User: The target is the DUF5710 domain-containing protein from Acetobacter pasteurianus.

Target sequence: MCEKQNLIEQKIIANVLVDNKKILFYLDLFSERCFSTDLHNDIAEIIYKKILSKELADPINLIEDFKRLETLKNNGGTKYIAEILLSIKDDYMNKLDIKYPSIENLKRIYLSVPYNEKDIVKYLGAKWDGYAKIWYVPSNVDPNLFSRWFTITEDKTNKS

Starting minibinder sequence: MKERFLILLELGNGEADMEIAEAEDFNDELVTRALEFAKKHQDELRKNGEDGKVIAQIYRIKKGKLELMAIFYSDDGDDFKELN

Predicted structure:
């Protein structure tokens, strides 16, 4: 429950940071300190005061105000502002028709490499995963160079 | 003359960070700085035995809107690749 409320409030704050006009949909939250935590209300007050001054309230213009905020310093500082901004990444990328890579979906292509061929794959740009004890192709290297070492993985169960 | 850009990081351990950078335009020098910031975090993750995956986003502020300029990513301490 509290984690869901916290995420909702992060998204509200982020949406106003990237488009200040949206504050009009949430004016009571910003002007009357109606967020659920002092942290969010303090952040919102900085945003609200900047907008009242007829200035742009974005992460760049507000960075020094955020750095000076004590409740924010105690809760990760500007790293928390980054977390807030990331809370709307999927919605933002969808509007741009961009498939944002998931951290969990940045997948390595793992290789089955005989020991006597390890120098070849290393030369071609493969790396050793010390945790999985297996060679892999990094995301910045052409995997087609390694086709003879591809492991059998889950694939489509097709009749072809 | 100079514009300000937001560099936003998503890290493999679930953490985030950001940095403000100034440049005359979106150019290779700005990208190099963003990737150095991302690489520093990636190196710390690896040093601590954590997953070194990093996604970096670069935004420009123009007329009160964030404009996405580029997304770069790396899966564990290797060269960064741009998302097309």
């Amino acid at each position: 429950m509290c984690e869901k409320q916290n995420l909702i409030e992060q998204k509200i704050i982020a949406n106003v940071l990237v488009d200040n006009k949206k504050i009009l949909f949430y004016l009571d939250l910003f002007s009357e300190r109606c967020f659920s935590t002092d942290l969010h209300n303090d952040i919102a007050e900085i945003i609200y005061k900047k907008i009242l001054s007829k200035e742009l309230a974005d992460p760049i213009n507000l960075i020094e105000d955020f750095k000076r905020l004590e409740t924010l310093k105690n809760n990760g500082g500007t790293k928390y502002i980054a977390e807030i901004l990331l809370s709307i990444k999927d919605d933002y990328m969808n509007k741009l028709d961009i498939k944002y890579p998931s951290i969990e979906n940045l997948k390595r292509i793992y290789l089955s490499v005989p020991y006597n061929e390890k120098d070849i794959v290393k030369y071609l740009g493969a790396k050793w995963d010390g945790y999985a004890k297996i060679w892999y192709v990094p995301s910045n290297v052409d995997p087609n160079l390694f086709s003879r070492w591809f492991t059998i993985t889950e694939d489509k169960t097709n009749k072809s | 003359m100079k514009e300000r850009f937001l560099i936003l990081l998503e890290l493999g351990n679930g953490e985030a960070d950001m940095e403000i950078a100034e440049a005359e335009d979106f150019n290779d020098e700005l990208v190099t700085r963003a990737l150095e910031f991302a690489k520093k975090h990636q190196d710390e993750l690896r040093k601590n035995g954590e997953d070194g995956k990093v996604i970096a986003q670069i935004y420009r502020i123009k007329k009160g809107k964030l404009e996405l300029m580029a997304i770069f990513y790396s899966d564990d301490g290797d060269d960064f690749k741009e998302l097309n």

All structures and binding outcomes here are computed, not measured.

Tell me if D76R compromises predicted binding. The binder's Asp76 sits in a loop, grazing the target's Arg108 and Tyr136.

Expert: Yes, predicted binding is severely compromised, and the starting design remains the template. No reliable bound arrangement emerges. A positive side chain near the target's Arg108 may be repelled.

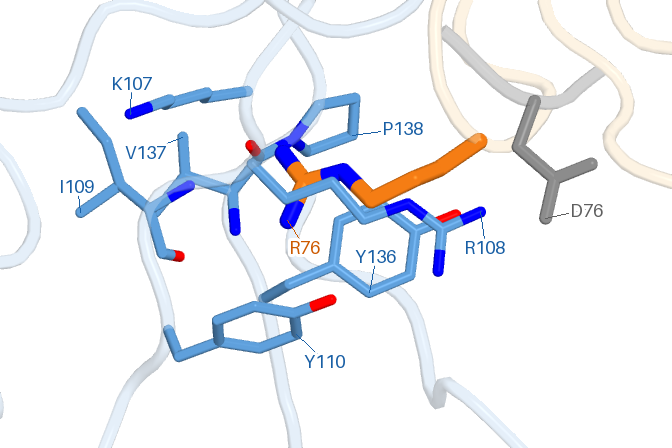
D76R laid onto the earlier pose near the target's Arg108 and Tyr136, with the old side chain gray, the new one orange and target residues blue. Here and below, any dashes link polar atoms that lie close in one sampled model; the text goes by what most predictions agree on, which may be fewer bonds.

User: Is K53R expected to bind worse than the template? The binder's loop residue Lys53 rests against the target's Ile103 and Leu106 and hydrogen-bonds to the Leu106 backbone.

Expert: No, it is expected to bind about the same, so the template stays. Arginine keeps those contacts and adds a hydrogen bond to the target's Ile103 backbone, but it also approaches the positive Arg108. Gain and repulsion may cancel.

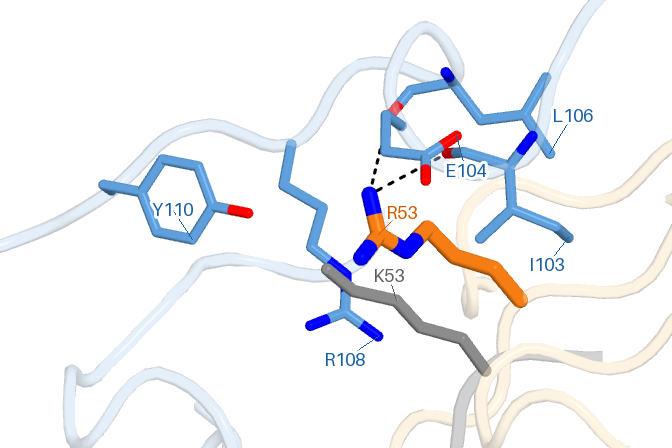
K53R with the target's Ile103, Leu106 and Arg108.

User: Is M18L+Q57M predicted to be an improvement? The binder's Met18, on strand 2, lies against the target's helical Thr78, Ile81 and Ala82, while Gln57, on strand 3, hydrogen-bonds to the target's Tyr100.

Expert: No, a predicted step backward. Leu18 keeps methionine's partners, but Met57 cannot replace the amide's hydrogen bond, and the binder's Glu10 loses its own bond to Tyr100. That disruption is the likelier cause, though the mutations are not separated.

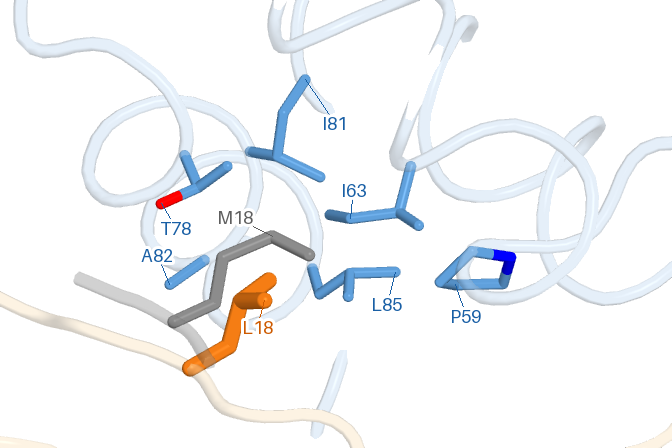
M18L with the target's Thr78, Ile81 and Ala82.

User: Could K81L weaken the modelled interaction? The binder's Lys81 is in a loop with no lasting target contact.

Expert: Yes, it is predicted to weaken it greatly, leaving no dependable pose. The contacts don't explain why.

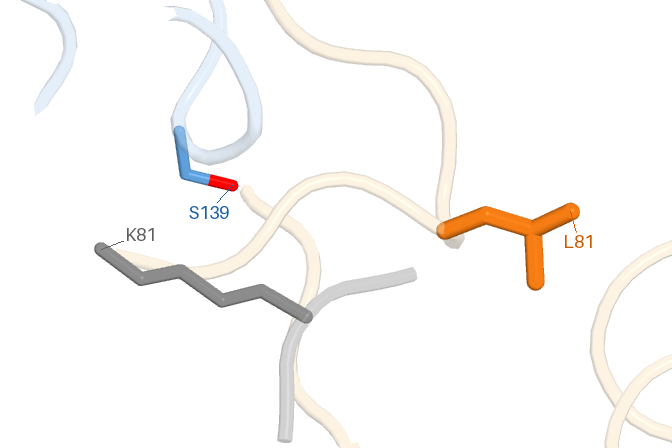
K81L laid onto the earlier pose, with the target's Ser139.

User: Is L6A+I55F predicted to bind more tightly or more loosely? The binder's Leu6, on strand 1, meets the target's Pro59, and Ile55, on strand 3, nestles among the target's Tyr100, Pro101, Ile103 and Leu106.

Expert: Much more loosely, by prediction, and the complex cannot be placed reliably. Alanine may leave a gap over Pro59, or phenylalanine may fit the target's loop poorly. Either could suffice.

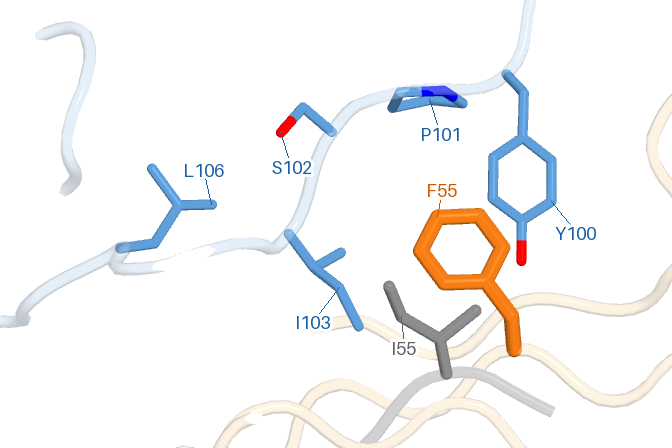
I55F with the target's Tyr100, Pro101, Ile103 and Leu106.

User: Is the D75E candidate predicted to be a stronger or weaker binder? The binder's loop residue Asp75 touches the target's Ser139 and hydrogen-bonds to its backbone.

Expert: Stronger in the prediction, and it becomes the template. Glu75 gives up that bond and only brushes the target's Asn140, while the binder's Ala16 gains contact with the target's Glu83. The longer side chain may let the binder settle differently, but the contacts offer no clear explanation.

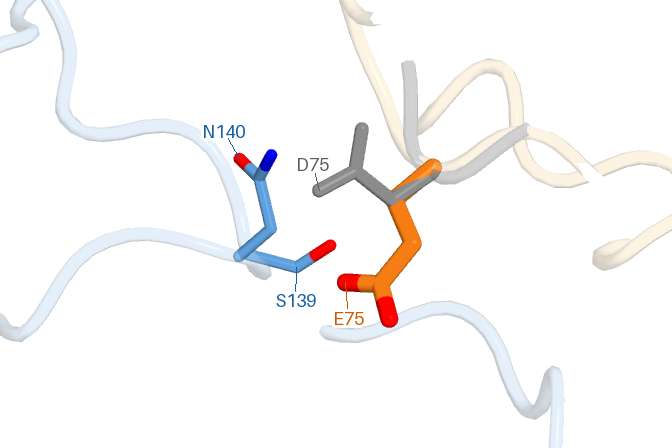
D75E with the target's Ser139 and Asn140, the old binder laid onto the new pose.

User: Tell me if L30I+I55E compromises predicted binding. The binder's Leu30, in its helix, has no regular target contact, and Ile55 now sits against the target's Tyr100, Pro101 and Ile103.

Expert: Yes, predicted binding suffers badly, with no credible pose. Burying a charge against that largely nonpolar patch is probably costly, although a branched residue in the helix could also contribute.

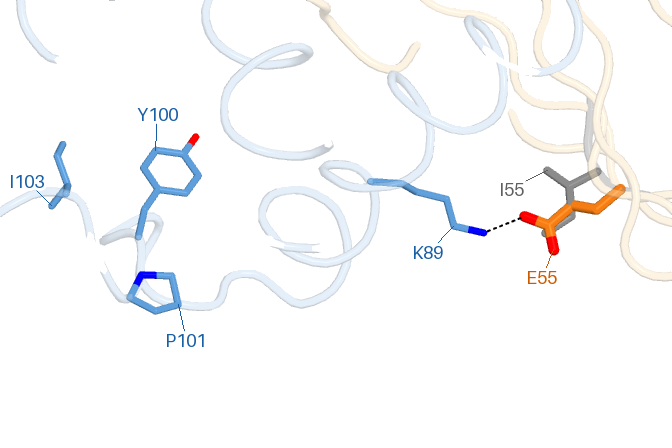
I55E with the target's Lys89, Tyr100, Pro101 and Ile103.

User: Is I20V+G77D expected to bind worse than the template? The binder's Ile20, on strand 2, covers the target's Ile60 and Ile63, while its loop residue Gly77 makes no consistent contact.

Expert: Yes, it is expected to bind worse. The shorter Val20 no longer reaches Ile63, and Asp77 only skims the target's Tyr136. Lost hydrophobic contact is a plausible cause, but replacing a flexible glycine may matter too.

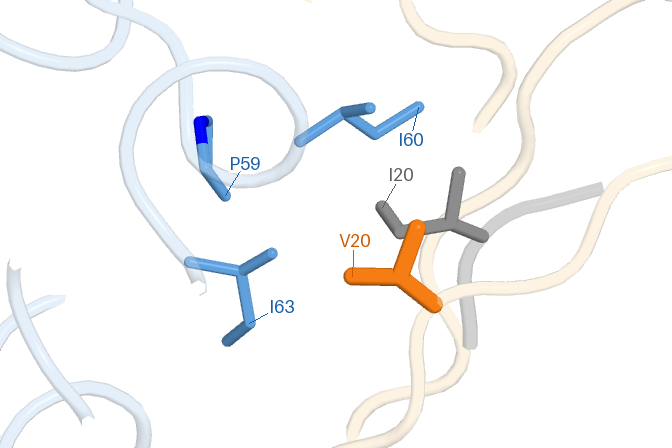
I20V with the target's Pro59, Ile60 and Ile63.

User: Is L11F predicted to improve on the template? The binder's Leu11, on strand 1, is only lightly in touch with the target's Ile103.

Expert: No, it is a large predicted setback. The ring gains no closer contact with Ile103. Elsewhere, the binder loses contacts with the target's Ile63 and Pro101 and gains others at Leu106 and Arg108. Extra bulk may distort the binder's sheet, though these small exchanges hardly explain so large a drop.

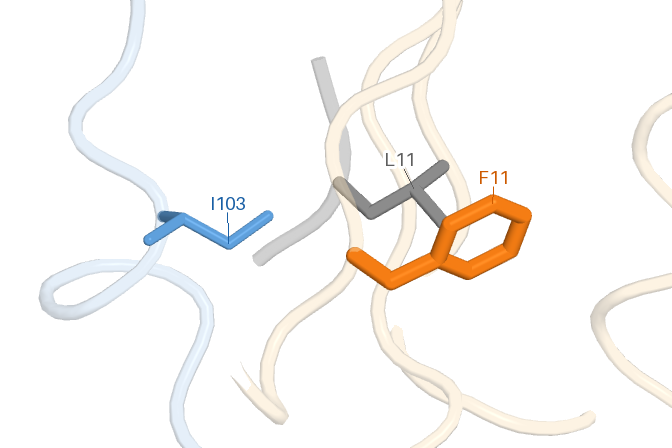
L11F with the target's Ile103.

User: Could I20L+Q57M weaken the modelled interaction? The binder's Ile20 contacts the target's Ile60 and Ile63, and Gln57 is hydrogen-bonded to the target's Tyr100.

Expert: Yes, the predicted interaction is far weaker, and the binder shifts. Leu20 keeps its partners and adds the target's Pro59, but Tyr100 again loses its bonds to binder positions 57 and 10. That recurrence casts suspicion on Q57M without clearing I20L.

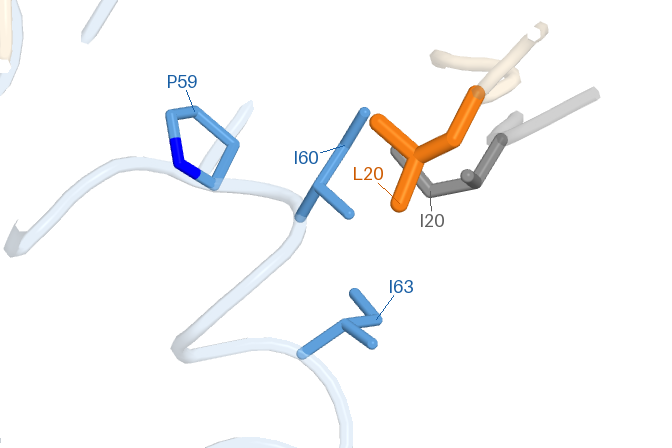
I20L with the target's Pro59, Ile60 and Ile63.

User: Is R4F+I55L expected to bind more tightly or more loosely? The binder's Arg4, on strand 1, leans on the target's Ile60 and hydrogen-bonds to Asn61. Ile55 fits against the target's Tyr100, Pro101 and Ile103.

Expert: Far more loosely, as modelled. Phe4 keeps Ile60 but loses the hydrogen bond, and Leu55 makes only glancing contacts. The binder moves, and its Glu10 and Gln57 both release Tyr100. Isoleucine's shape may matter as much as its hydrophobicity, though R4F could share the blame.

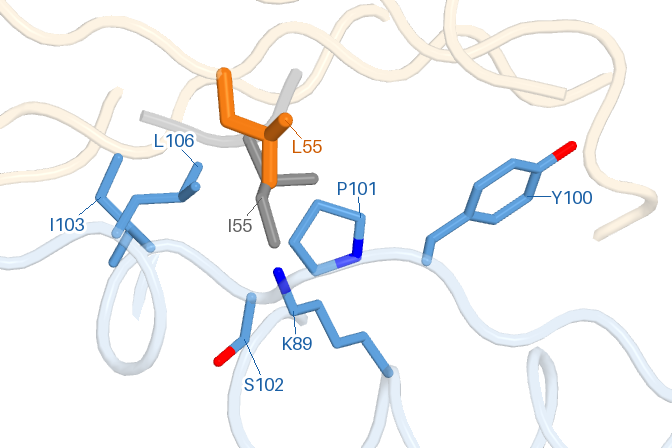
I55L with the target's Tyr100, Pro101 and Ile103.

User: Is M18L+G64E predicted to be stronger or weaker? The binder's Met18 sits against the target's Thr78, Ile81 and Ala82, and its loop residue Gly64 grazes the target's Val18 and Leu56.

Expert: Much stronger by prediction, making it the new template. Leu18 keeps the same partners, and Glu64 only brushes Leu56. Nearby, the binder's Lys65 forms a salt bridge with the target's Asp19, and its Ile61 reaches Leu56. A repositioned loop or a less flexible residue at 18 could be responsible. The result also suggests that Q57M caused the earlier M18L+Q57M setback.

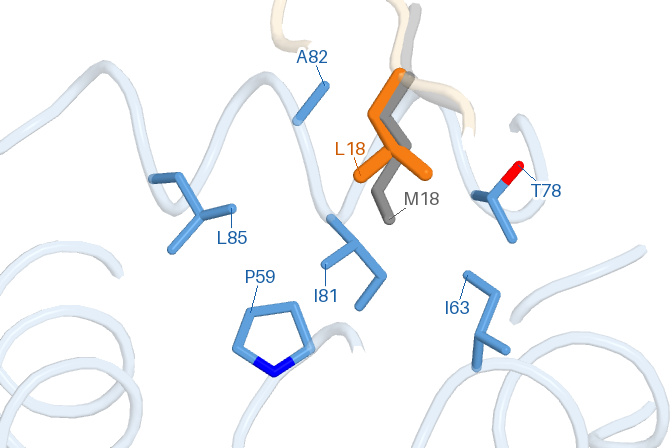
M18L with the target's Thr78, Ile81, Ala82 and Leu85.

User: Tell me if I61T+E67V compromises predicted binding. The binder's Ile61, on strand 3, touches the target's Leu56, Asp58 and Ile60, while Glu67, on strand 4, skims the target's Tyr92.

Expert: It doesn't; predicted binding strengthens, and this candidate becomes the template. Thr61 keeps Leu56 and hydrogen-bonds to Asp58, while Val67 remains marginal at Tyr92. A hydroxyl probably suits the aspartate better than a hydrocarbon does, though valine's preference for strands may also help.

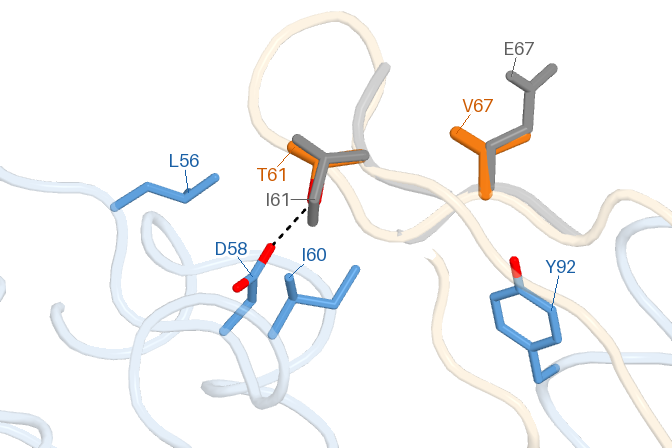
I61T+E67V with the target's Leu56, Asp58, Ile60 and Tyr92.

User: Is E10H+L18Q expected to bind worse than the template? The binder's Glu10, on strand 1, lies against the target's Leu86 and Ile103, forms a salt bridge with Lys89 and hydrogen-bonds to Tyr100. Leu18 covers the target's Thr78, Ile81 and Ala82.

Expert: Yes, it is expected to bind far worse, in a shifted pose. His10 still touches Leu86 and Tyr100 but loses the salt bridge and hydrogen bond. Gln18 bonds to the Thr78 backbone but leaves Ile81. Both the lost charge pairing and a polar group on a hydrophobic patch could hurt.

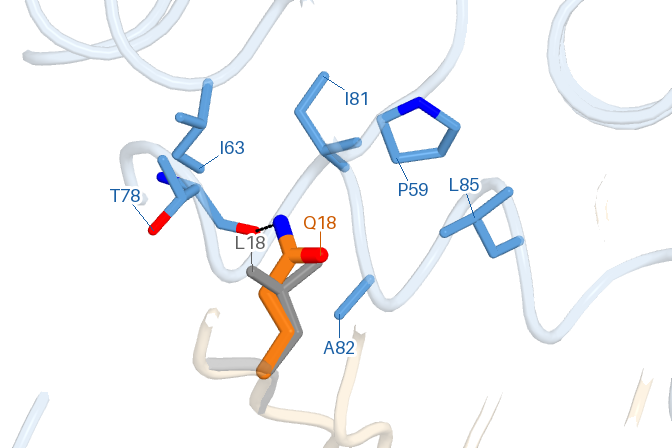
L18Q with the target's Thr78, Ile81 and Ala82, the old binder laid onto the new pose.

User: Is E10L+K65V predicted to be an improvement? The binder's Glu10 engages the target's Lys89 and Tyr100, and Lys65, on strand 4, pairs with the target's Asp19.

Expert: No, a predicted step backward, and the pose moves. Leu10 retains only the target's Leu86, and Val65 touches Asp19 without a charge to offer. Nonpolar contact apparently cannot replace the salt bridges, though their separate importance is unresolved.

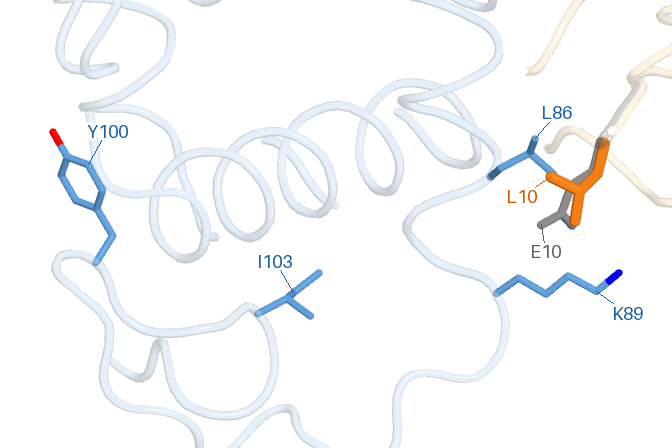
E10L with the target's Leu86, Lys89, Tyr100 and Ile103.

User: Could R4V+E10S weaken the modelled interaction? The binder's Arg4 now rests on the target's Ile60 and hydrogen-bonds to its backbone, while Glu10 links the target's Lys89 and Tyr100.

Expert: Yes, it is expected to weaken it sharply. Val4 keeps the contact without the bond, and Ser10 touches only the target's Leu86, being uncharged and probably too short. Every Glu10 replacement has come with a shifted pose, which points to an anchoring role, although each had a companion mutation.

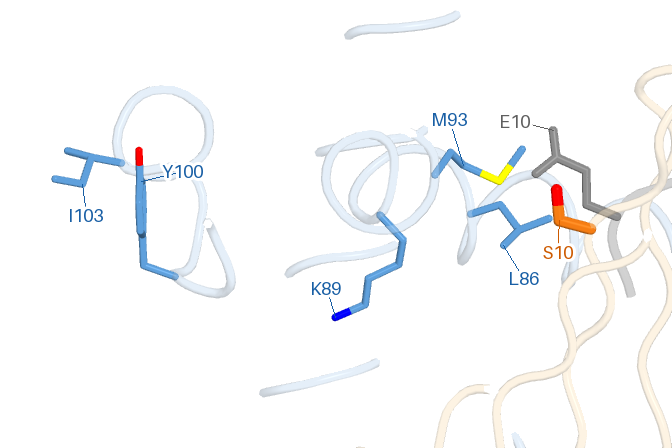
E10S with the target's Leu86, Lys89 and Tyr100.

User: Is F5W+D51P predicted to bind more tightly or more loosely? The binder's Phe5, on strand 1, brushes the target's Ile60, and its loop residue Asp51 shares a backbone hydrogen bond with the target's Leu106.

Expert: Neither; it is predicted to bind about as well, and the template stays. Trp5 remains peripheral. Pro51 loses the bond and just grazes the target's Arg108, while the binder's Lys53 picks up Leu106, perhaps compensating.

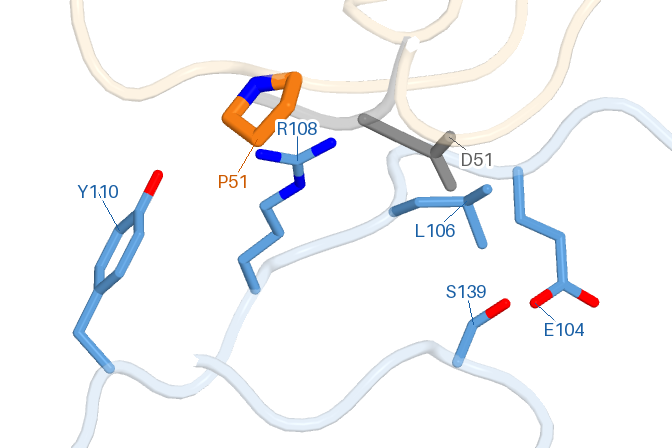
D51P with the target's Leu106 and Arg108.

User: Is L18V+T61I predicted to be stronger or weaker? The binder's Leu18 lies on the target's Thr78, Ile81 and Ala82, and Thr61 touches the target's Leu56 and hydrogen-bonds to Asp58.

Expert: Far weaker in the prediction, with no trustworthy pose. Isoleucine cannot bond to Asp58, but earlier templates docked with Ile61. That makes valine's short reach toward the target helix the likelier problem, though this candidate doesn't isolate it.

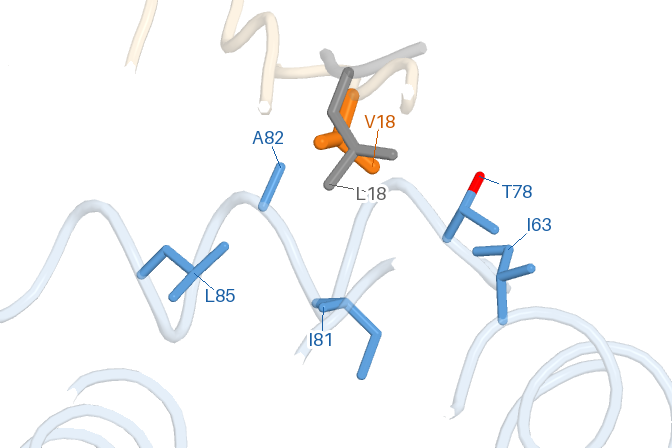
L18V with the target's Thr78, Ile81, Ala82 and Leu85.

User: Which design is best overall, and what does this target want from a binder?

Expert: The best carries M18L+I61T+G64E+E67V+D75E. It is predicted to bind far better than the start, with a confidently modelled interface.

Final sequence: MKERFLILLELGNGEADLEIAEAEDFNDELVTRALEFAKKHQDELRKNGEDGKVIAQIYRTKKEKLVLMAIFYSEDGDDFKELN

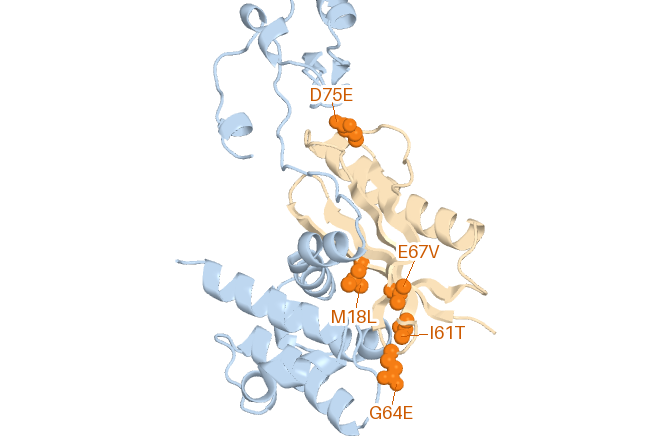
The final complex, with the target pale blue, the binder pale orange and side chains that differ from the start as orange spheres.

The predictions favor a sheet that lays well-fitted hydrophobic side chains against the target. On the binder, that means Leu6 and Ile20 at the target's Pro59, Ile60 and Ile63, Leu8 and Leu18 along the helix around Ala82, and Ile55 against Tyr100, Pro101 and Ile103. The binder's Leu66, Leu68 and Ile71 extend this surface around the target's Tyr92 and Met93, though they were never varied.

They also favor matched polar partners: the binder's Glu10 for the target's Lys89 and Tyr100, Gln57 for Tyr100, Thr61 for Asp58, Lys65 for Asp19, and Arg4 for the Ile60 backbone. Glutamates at binder positions 64 and 75 accompany predicted gains despite little direct contact, while positions 5, 51 and 53 tolerate the changes tried.

The predictions argue against removing those polar partners, reshaping or charging Ile55, shortening the hydrophobic side chains, or putting a positive charge at binder position 76, though most of this evidence comes from paired mutations. L11F and K81L show that even residues with little or no target contact can carry a large predicted cost.